# A minibinder against chloramphenicol phosphotransferase

A phenylalanine on a surface loop is the most distinctive residue of this site on chloramphenicol phosphotransferase from Pseudomonadota. The site also takes in strand residues and a stretch carrying acidic side chains and a leucine. Facing it is a helical minibinder of 70 residues. Every structure and binding outcome here is computed, not measured.

Target sequence: MIRKGRIIHLNGVGSAGKSSIAKALQQIAAGPWLHVQMDTFLEMLPLAWQDHPEAFAYETIMEEGKPSVRITGGPVGERLMQGMRDAIVALAAAGNDLIIDDVMIDQETKDAYAKALAGFEILRVGIHAPLELLEERERRRADRFPGTSRWQFGQVHRNMRYDLELDTSRMTAMECAEAIQRQFGL

Starting binder: DPHLALVQEAVAVLGREPMGPEARALYDELEERVRAAPEEGADPDELIRMYIRTMMVAKQEREEEERRRQ

Here is the predicted structure of the unmutated complex.
């Protein structure tokens, strides 16, 4: 019988620092922890589909007098994201320890993860930063379209219950990783 | 237009990144559309899609170049 892997689930806005924390966790952990990123799955799409509305649609909106960008999944995007969740379950069931690096935008996604991961030992970690800082980080990056952080900020933590909540405006990635290690034992 | 301003800033930041020939062609078209938008009008949702495509192509070119050097 293969023992199930343990899961660290990082949830937060795309510019909150989750990837840096995941890398720090991999450095301090005794054994191999796999960094599972949404971006890895998105990049499986052919180029013609990565800006396609049936995969992911981008809509400009105004929130509190400021420009924001809402992202919604089309049928192709939803199948891909469900496939990612299924792959995560398979990886963990095979005994791999996982760091899930995710942005859980809507309640359906949050519920799907809760159901899929119910049988595993999991630490749920909320990764926070003030909106102004998130937008500043986002504006400096060429690998993100600006404006999505504002929309994500209002959605990503809604109805979440975390085992641990960390603030990257106050803590380095290594300090965050050490807090997770203390809580979960790696 | 606050969305056009957002796109203009994003395009300026993207333009500082290394680009291969495919990404450069996409970027040049995007930049021209953004420059013309105050007078000719533009759909911000379309500009965002053009940005996403340019960004993703540029990223793939950089990752391919990095792999060839390893």
């Amino acid at each position: 019988m293969i023992r199930k892997g343990r899961i660290i689930h990082l949830n937060g806005v795309g510019s909150a620092g989750k990837s840096s924390i995941a890398k720090a966790l991999q450095q301090i952990a005794a054994g191999p922890w796999l960094h599972v990123q949404m971006d890895t799955f998105l990049e499986m799409l052919p180029l013609a589909w990565q800006d396609h509305p049936e995969a992911f649609a981008y809509e400009t909106i105004m929130e509190e007098g400021k420009p924001s960008v809402r992202i919604t999944g089309g049928p192709v995007g939803e199948r891909l994201m469900q496939g990612m969740r299924d792959a995560i379950v398979a990886l963990a069931a095979a005994g791999n320890d996982l760091i899930i690096d995710d942005v859980m935008i809507d309640q359906e996604t949050k519920d799907a993860y809760a159901k899929a991961l119910a049988g595993f030992e999991i630490l749920r970690v909320g990764i926070h930063a003030p909106l102004e800082l998130l937008e500043e980080r986002e504006r400096r990056r060429a690998d993100r379209f600006p404006g999505t952080s504002r929309w994500q900020f209002g959605q990503v933590h809604r109805n979440m219950r975390y085992d641990l909540e960390l603030d990257t405006s106050r803590m380095t990635a290594m300090e965050c990783a050490e807090a997770i290690q203390r809580q979960f034992g790696l | 237009d606050p969305h056009l301003a957002l796109v203009q800033e994003a395009v300026a930041v993207l333009g500082r990144e290394p680009m291969g020939p495919e990404a450069r062609a996409l970027y040049d078209e995007l930049e021209e559309r953004v420059r013309a938008a105050p007078e000719e009008g533009a759909d911000p949702d379309e500009l965002i899609r053009m940005y996403i495509r340019t960004m993703m192509v540029a990223k793939q070119e950089r990752e391919e170049e990095e792999r060839r050097r390893q």

That phenylalanine is target Phe145, and at the start binder Leu6, Val7, Ala10, Ile48 and Tyr51 surround it. The binder's first helix runs from target Met62 and Pro67 to Ala142, while its third runs from target Thr60 past Asp51 to Leu47 and Glu43. Each variant below carries substitutions in the binder and is compared with its parent, the best design up to that point.

## 1. Position 6

I'd call leucine 6 to tryptophan a predicted loser for binding the target. In the first helix, the leucine rests against target Phe145, Pro146 and Gly147. The indole reaches target Pro67 and Val69 but gives up Phe145, as do binder Val7 and Ala10. The larger ring probably disturbs how the helix sits on the loop. Leucine stays.

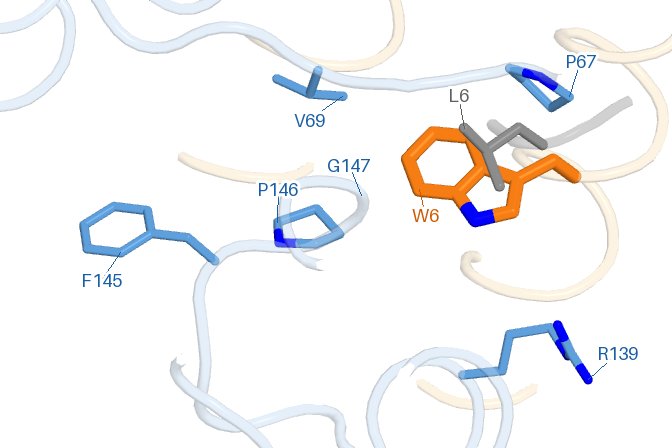
Leucine 6 (gray) to tryptophan (orange), with target residues including Pro67, Val69, Phe145 and Pro146 in blue. Here and below, any dashes link polar atoms that lie close in one sampled model; the text follows the consensus of the predictions, so the two can differ.

## 2. Positions 44 and 56

The likely effect of proline 44 to asparagine with methionine 56 to arginine is that predicted binding gets stronger. Both lie in the third helix. Asn44 only grazes target Thr60, where proline packed, and Arg56 keeps methionine's contact with target Gln50. Binder His3 gains a hydrogen bond to the backbone of target Ser68. A positive charge near target Glu43 may help, but the two substitutions cannot be separated. This variant becomes the parent.

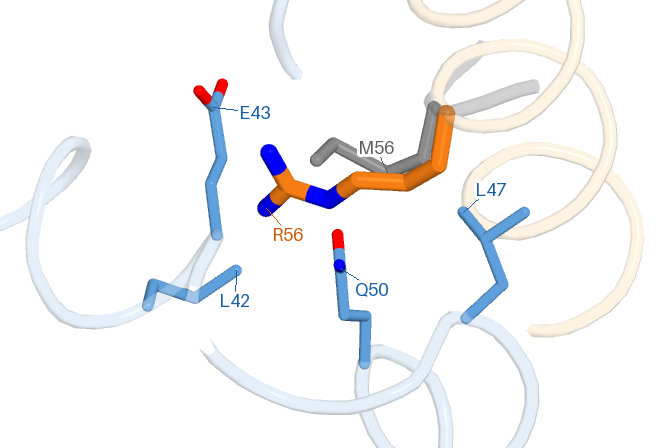
Methionine 56 to arginine, with target Leu42, Glu43, Leu47 and Gln50.

## 3. Positions 9, 10 and 14

The model suggests that glutamate 9 to alanine, alanine 10 to leucine and leucine 14 to tryptophan leave affinity far lower than before. In the parent's first helix, Glu9 forms a salt bridge with target Arg139, Ala10 fits against target Phe145 and Pro146, and Leu14 brushes target Ala142. The variant cannot be placed reliably, so a lost charge pair and crowding at the loop are only plausible causes. None is kept.

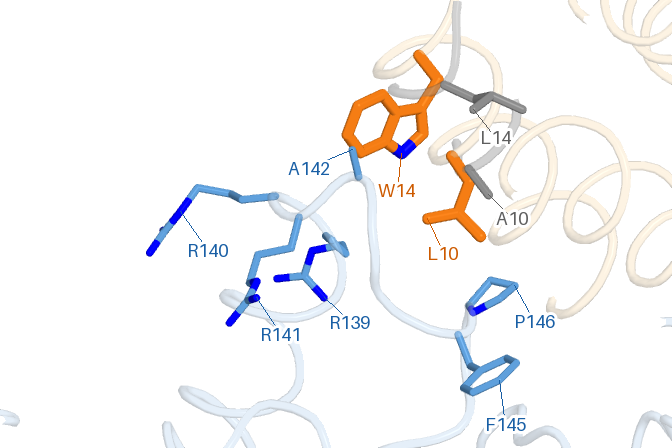
Alanine 10 to leucine and leucine 14 to tryptophan, with target Arg139, Ala142, Phe145 and Pro146.

## 4. Positions 2, 10 and 51

Introduce proline 2 to leucine, alanine 10 to tryptophan and tyrosine 51 to arginine, and what you get is a steep decline in predicted binding. The parent's Pro2 lies against target Met62 and Pro67, and its Tyr51 touches target Phe145 while hydrogen bonding to the Arg144 backbone. No trustworthy complex emerges. Position 10 may have little room, and arginine may be unwelcome beside an arginine-rich loop. The parent stands.

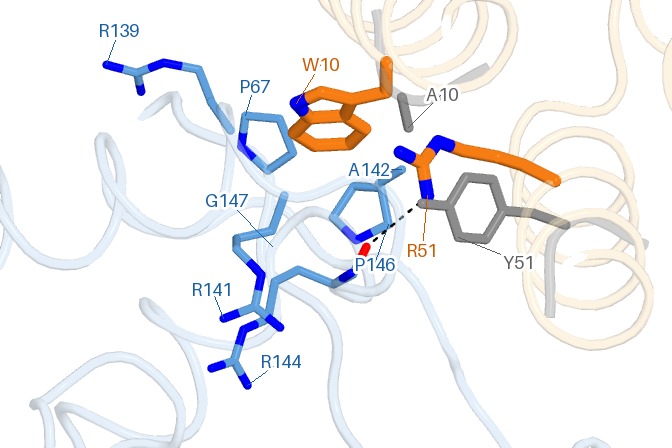
Alanine 10 to tryptophan and tyrosine 51 to arginine, with target Arg139, Arg141, Arg144 and Pro146.

## 5. Positions 41, 57 and 60

The binder is modified through glycine 41 to proline, valine 57 to alanine and glutamine 60 to arginine, and its predicted affinity rises. In the third helix, Gln60 hardly reached target Leu47, whereas Arg60 lies against it and hydrogen bonds to the backbone of target Glu43 and Leu45, a natural role for a guanidinium group. Ala57 still meets target Leu47, now joined by binder Glu22, and binder Val13 gains target Arg141 and Ala142. Pro41, in a binder loop, makes no lasting contact. All three carry forward.

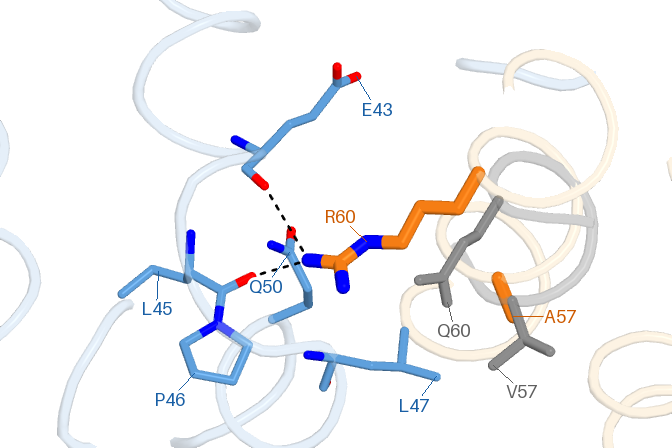
Glutamine 60 to arginine and valine 57 to alanine, with target Glu43, Leu45 and Leu47.

## 6. Position 57

The alanine 57 to valine variant is predicted to be affinity-lowering. This reversal isolates one of the previous substitutions and shows that alanine contributes in this background. Valine, though larger, only skims target Leu47, and three binder contacts disappear: Glu22 with target Leu47, Val13 with target Arg141 and Arg49 with target Asp51. I infer that a lone methyl lets the helix settle closer. Alanine stays.

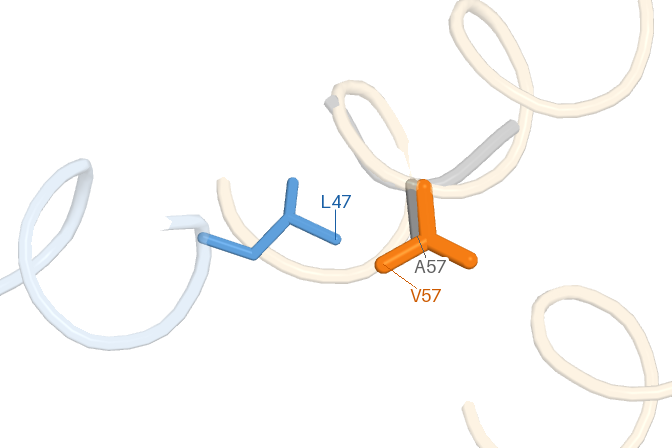
Alanine 57 to valine, with target Leu47.

## 7. Positions 6 and 45

I'd call leucine 6 to phenylalanine with aspartate 45 to asparagine a loser for modelled binding. Phe6 adds target Pro67, Phe145 and Gly147 to leucine's contact with Pro146, but farther along the helix binder Val13 loses target Arg141 and Ala142. Asn45 preserves both hydrogen bonds to target Thr60 while losing touch with target Glu59. The result echoes tryptophan at position 6, although removing the charge at 45 could also matter. Neither is kept.

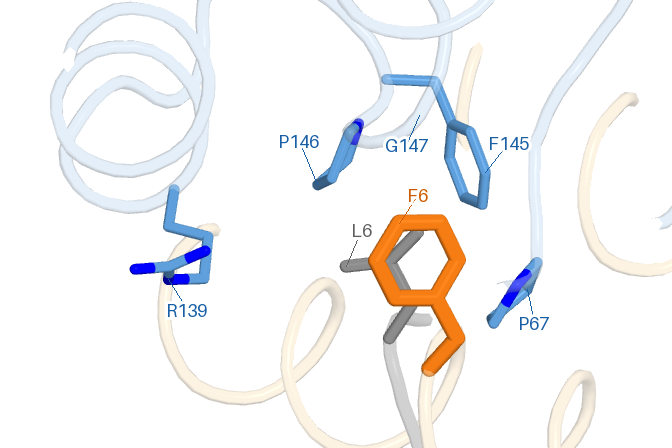
Leucine 6 to phenylalanine, with target Pro67, Phe145, Pro146 and Gly147.

## 8. Position 59

The expected effect of lysine 59 to arginine is that binding gets neither stronger nor weaker. This third-helix lysine already forms a salt bridge with target Glu43. Arginine keeps it and adds another to target Asp143, perhaps to no benefit because an exposed ion pair barely repays the cost of shedding water. The parent keeps lysine.

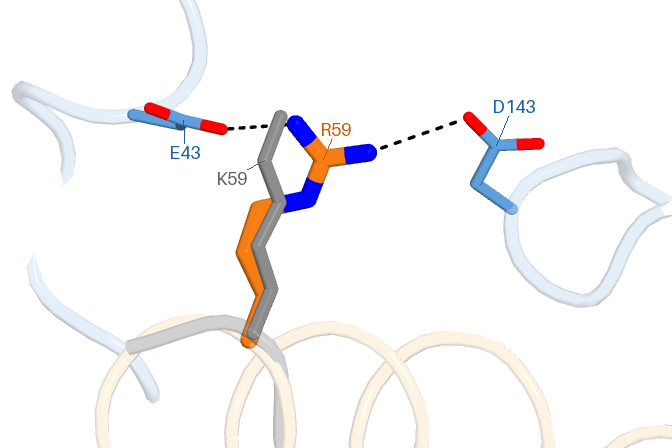
Lysine 59 to arginine, with target Glu43 and Asp143.

## 9. Position 52

The model suggests that isoleucine 52 to tyrosine leaves affinity much lower than before. Isoleucine sits centrally on the third helix's binding face, among target Asp51, Tyr58 and Phe145. Tyrosine keeps both aromatic neighbours and hydrogen bonds to the Phe145 backbone, but loses Asp51. Binder His3 and Asp45 also lose their hydrogen bonds to the backbone of target Ile61 and Thr60, respectively, which suggests that the longer side chain levers the binder off the strand. Isoleucine stays.

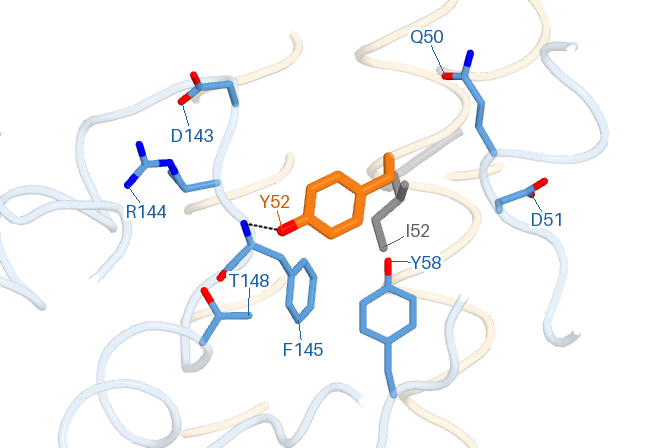
Isoleucine 52 to tyrosine, with target Asp51, Tyr58 and Phe145.

## 10. Positions 14 and 53

Introduce leucine 14 to glutamate and arginine 53 to asparagine, and you get a large decline in computed binding. The parent's Arg53 lies along target Leu47 and Ala48, hydrogen bonds to the Ala48 backbone and pairs with target Asp51. Short, neutral asparagine is unlikely to do all that. Binder Leu14 scarcely meets the target, but a charge there might upset the binder's own packing. With no dependable placement for the variant, both ideas remain conjecture, and the parent stands.

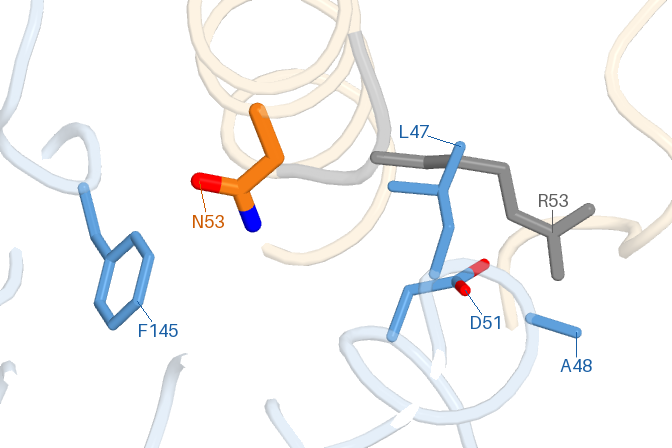
Arginine 53 to asparagine, laid onto the parent's pose, with target Leu47, Ala48, Asp51 and Phe145.

## 11. Positions 49, 56 and 60

Through arginine 49 to histidine, arginine 56 to tyrosine and arginine 60 to valine, the binder's predicted affinity falls sharply. His49 still engages target Asp51. Tyr56 keeps a hydrogen bond to target Gln50 and reaches Phe145, but forfeits the salt bridge to target Glu43. Val60 loses arginine's backbone hydrogen bonds and its contact with target Leu47. Removing three positive charges opposite an acidic patch is the likely trouble, and all three arginines stay.

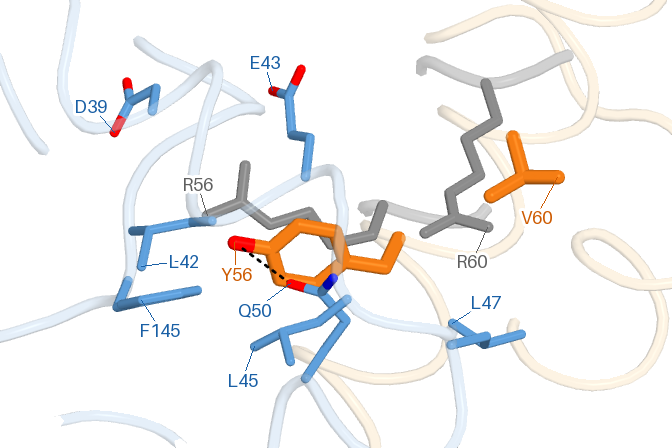
Arginine 56 to tyrosine and arginine 60 to valine, with target Glu43, Leu45, Leu47, Gln50 and Phe145.

## 12. Positions 44, 57 and 62

The variant combining asparagine 44 to proline, alanine 57 to leucine and arginine 62 to lysine is modelled as affinity-lowering. Position 44 only brushes target Thr60 either way, and neither residue at 62 holds a target contact. Leu57 still meets target Leu47, but binder Glu22 loses that leucine and binder Arg60 loses its bond to the target Glu43 backbone. Bulk at 57 is my suspect, as with valine, though it is not isolated here. The parent is retained.

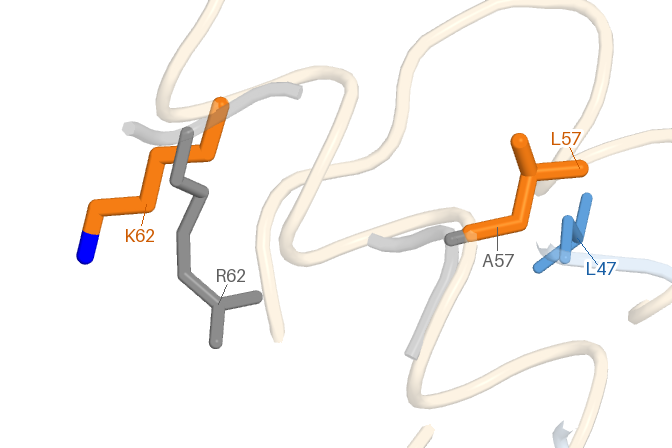
Alanine 57 to leucine and arginine 62 to lysine, with target Leu47.

## 13. Positions 44, 49 and 55

I'd call asparagine 44 to isoleucine, arginine 49 to phenylalanine and methionine 55 to glutamine, taken together, a heavy loser for predicted binding. Ile44 remains marginal at target Thr60. Phe49 touches target Asp51 and Tyr58 but offers the aspartate no countercharge. Gln55 trades methionine's contact with target Phe145 for hydrogen bonds to the backbone of target Ala142 and Asp143. Elsewhere, contacts with target Arg141, Glu59 and Val69 lapse. This variant alone cannot apportion the blame, and it is dropped.

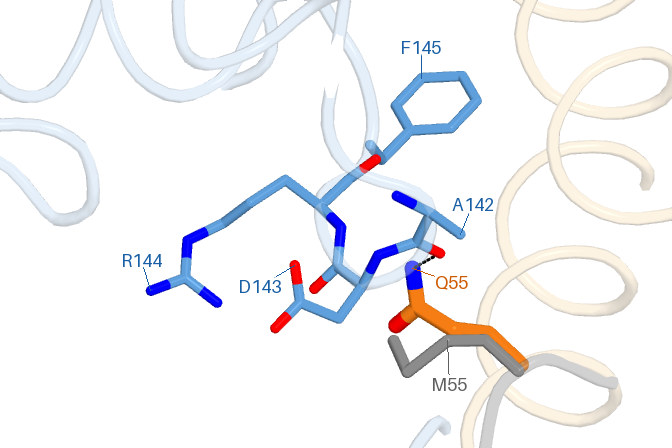
Methionine 55 to glutamine, with target Ala142, Asp143, Arg144 and Phe145.

## 14. Positions 17, 57 and 59

The expected effect of glutamate 17 to lysine, alanine 57 to phenylalanine and lysine 59 to histidine is that binding gets much weaker. Lys17, in a binder loop, still touches target Ala142 but brings positive charge toward target Arg140 and Arg141. Phe57 puts a large ring against target Leu47, and His59 replaces the salt bridge to target Glu43 with a hydrogen bond. Any of these could hurt, and new contacts around target Phe145 evidently do not compensate. None is kept.

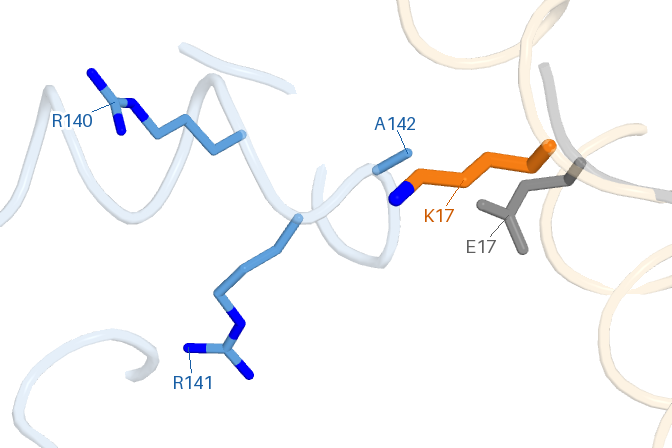
Glutamate 17 to lysine, with target Arg140, Arg141 and Ala142.

## 15. Position 55

The model suggests that methionine 55 to glutamine, on its own, leaves affinity higher than before. Methionine lay against target Ala142, Asp143 and Phe145. Glutamine instead hydrogen bonds to the Ala142 backbone, while binder Tyr51 gains contact with target Phe145. An amide seems to suit this exposed loop backbone better than a thioether does. The loss in variant 13 therefore probably came from the accompanying substitutions or from the combination. This variant becomes the parent.

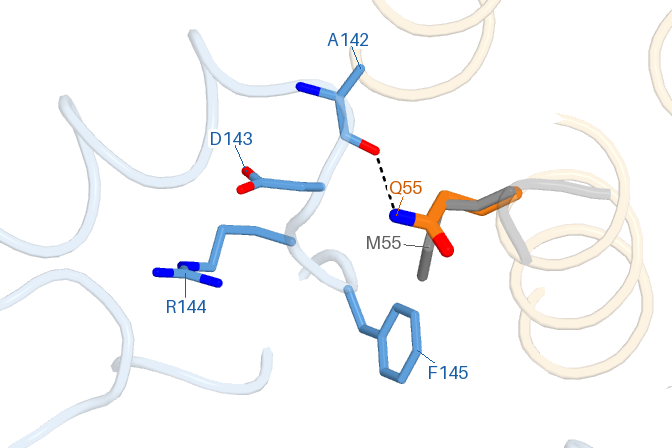
Methionine 55 to glutamine, beside target Ala142 through Phe145.

## 16. Positions 27, 31 and 44

Introduce tyrosine 27 to phenylalanine, glutamate 31 to aspartate and asparagine 44 to leucine, and what you get is a decline in predicted binding. Positions 27 and 31, on the binder's second helix, have no stable target contact before or after. Leu44 loosens asparagine's contact with target Thr60, and binder His3 exchanges packing on target Ser68 for Ile61 and Met62. These small shifts do not really explain the result. The parent stands.

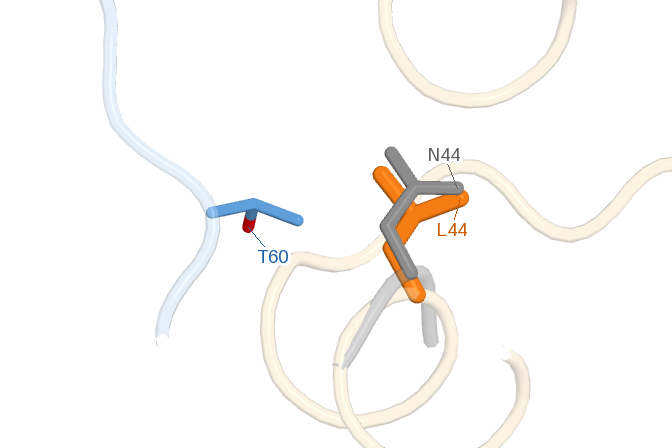
Asparagine 44 to leucine, with target Thr60.

## 17. Positions 9, 52 and 59

The binder is modified through glutamate 9 to tyrosine, isoleucine 52 to glycine and lysine 59 to asparagine, and its computed affinity falls steeply. The variant has no reliable docked position. It lacks the charges that paired with target Arg139 and Glu43, and the side chain that sat among target Gln50, Asp51, Tyr58 and Phe145. Glycine may also weaken the helix. These effects cannot be separated, and none of the three is kept.

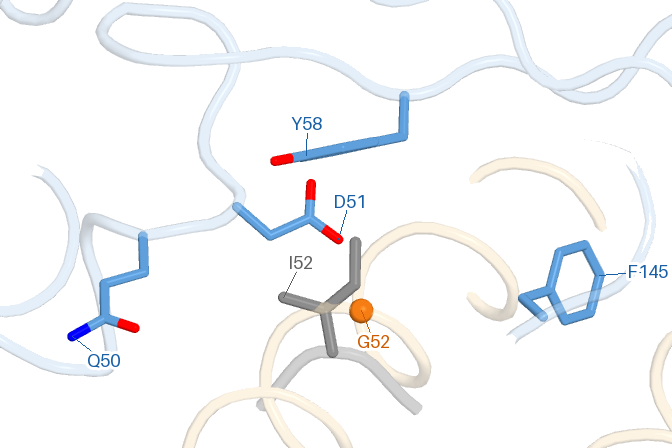
Isoleucine 52 to glycine, with target Gln50, Asp51, Tyr58 and Phe145.

## The resulting design

Variant 15 is the best overall, with a confidently modelled interface and far better predicted binding than the start. It carries the new residues Pro41, Asn44, Gln55, Arg56, Ala57 and Arg60.

Final binder: DPHLALVQEAVAVLGREPMGPEARALYDELEERVRAAPEEPADNDELIRMYIRTQRAAKREREEEERRRQ

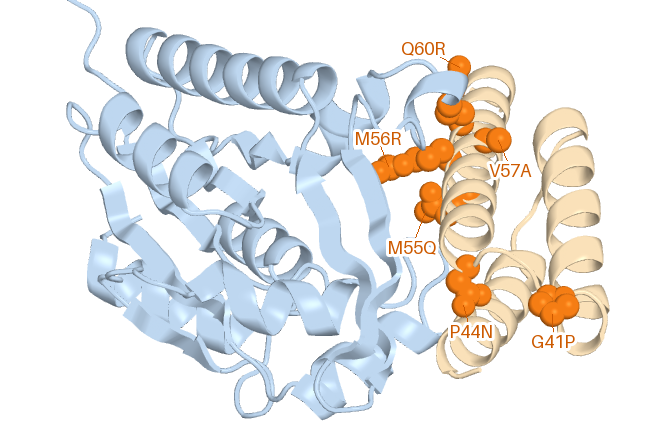
The whole final complex, with the target pale blue, the binder pale orange and side chains that differ from the start as orange spheres.

## What this target wants

The predictions favor a third helix that presents long, positive side chains to the target's acidic patch. Binder Arg49 and Arg53 face target Asp51, binder Arg56 and Lys59 pair with target Glu43, and binder Arg60 lies over target Leu47. Arginine serves equally well at 59. Every variant that removes one of these charges fares much worse, though always alongside other substitutions.

At the target's Phe145 loop, the favored binder has glutamate at 9 for target Arg139, with tyrosine at 51 and glutamine at 55 to hydrogen bond the loop backbone. At the strand, binder His3 and Asp45 supply hydrogen bonds to target Ile61 and Thr60.

For packing, the predictions favor modest aliphatic side chains on the binder: leucine at 6, isoleucine at 52 and alanine at 57, each supported by a single substitution, and less certainly alanine at 10. They argue against aromatic rings or extra bulk at these positions, where a new local contact tends to come at the cost of others across the interface.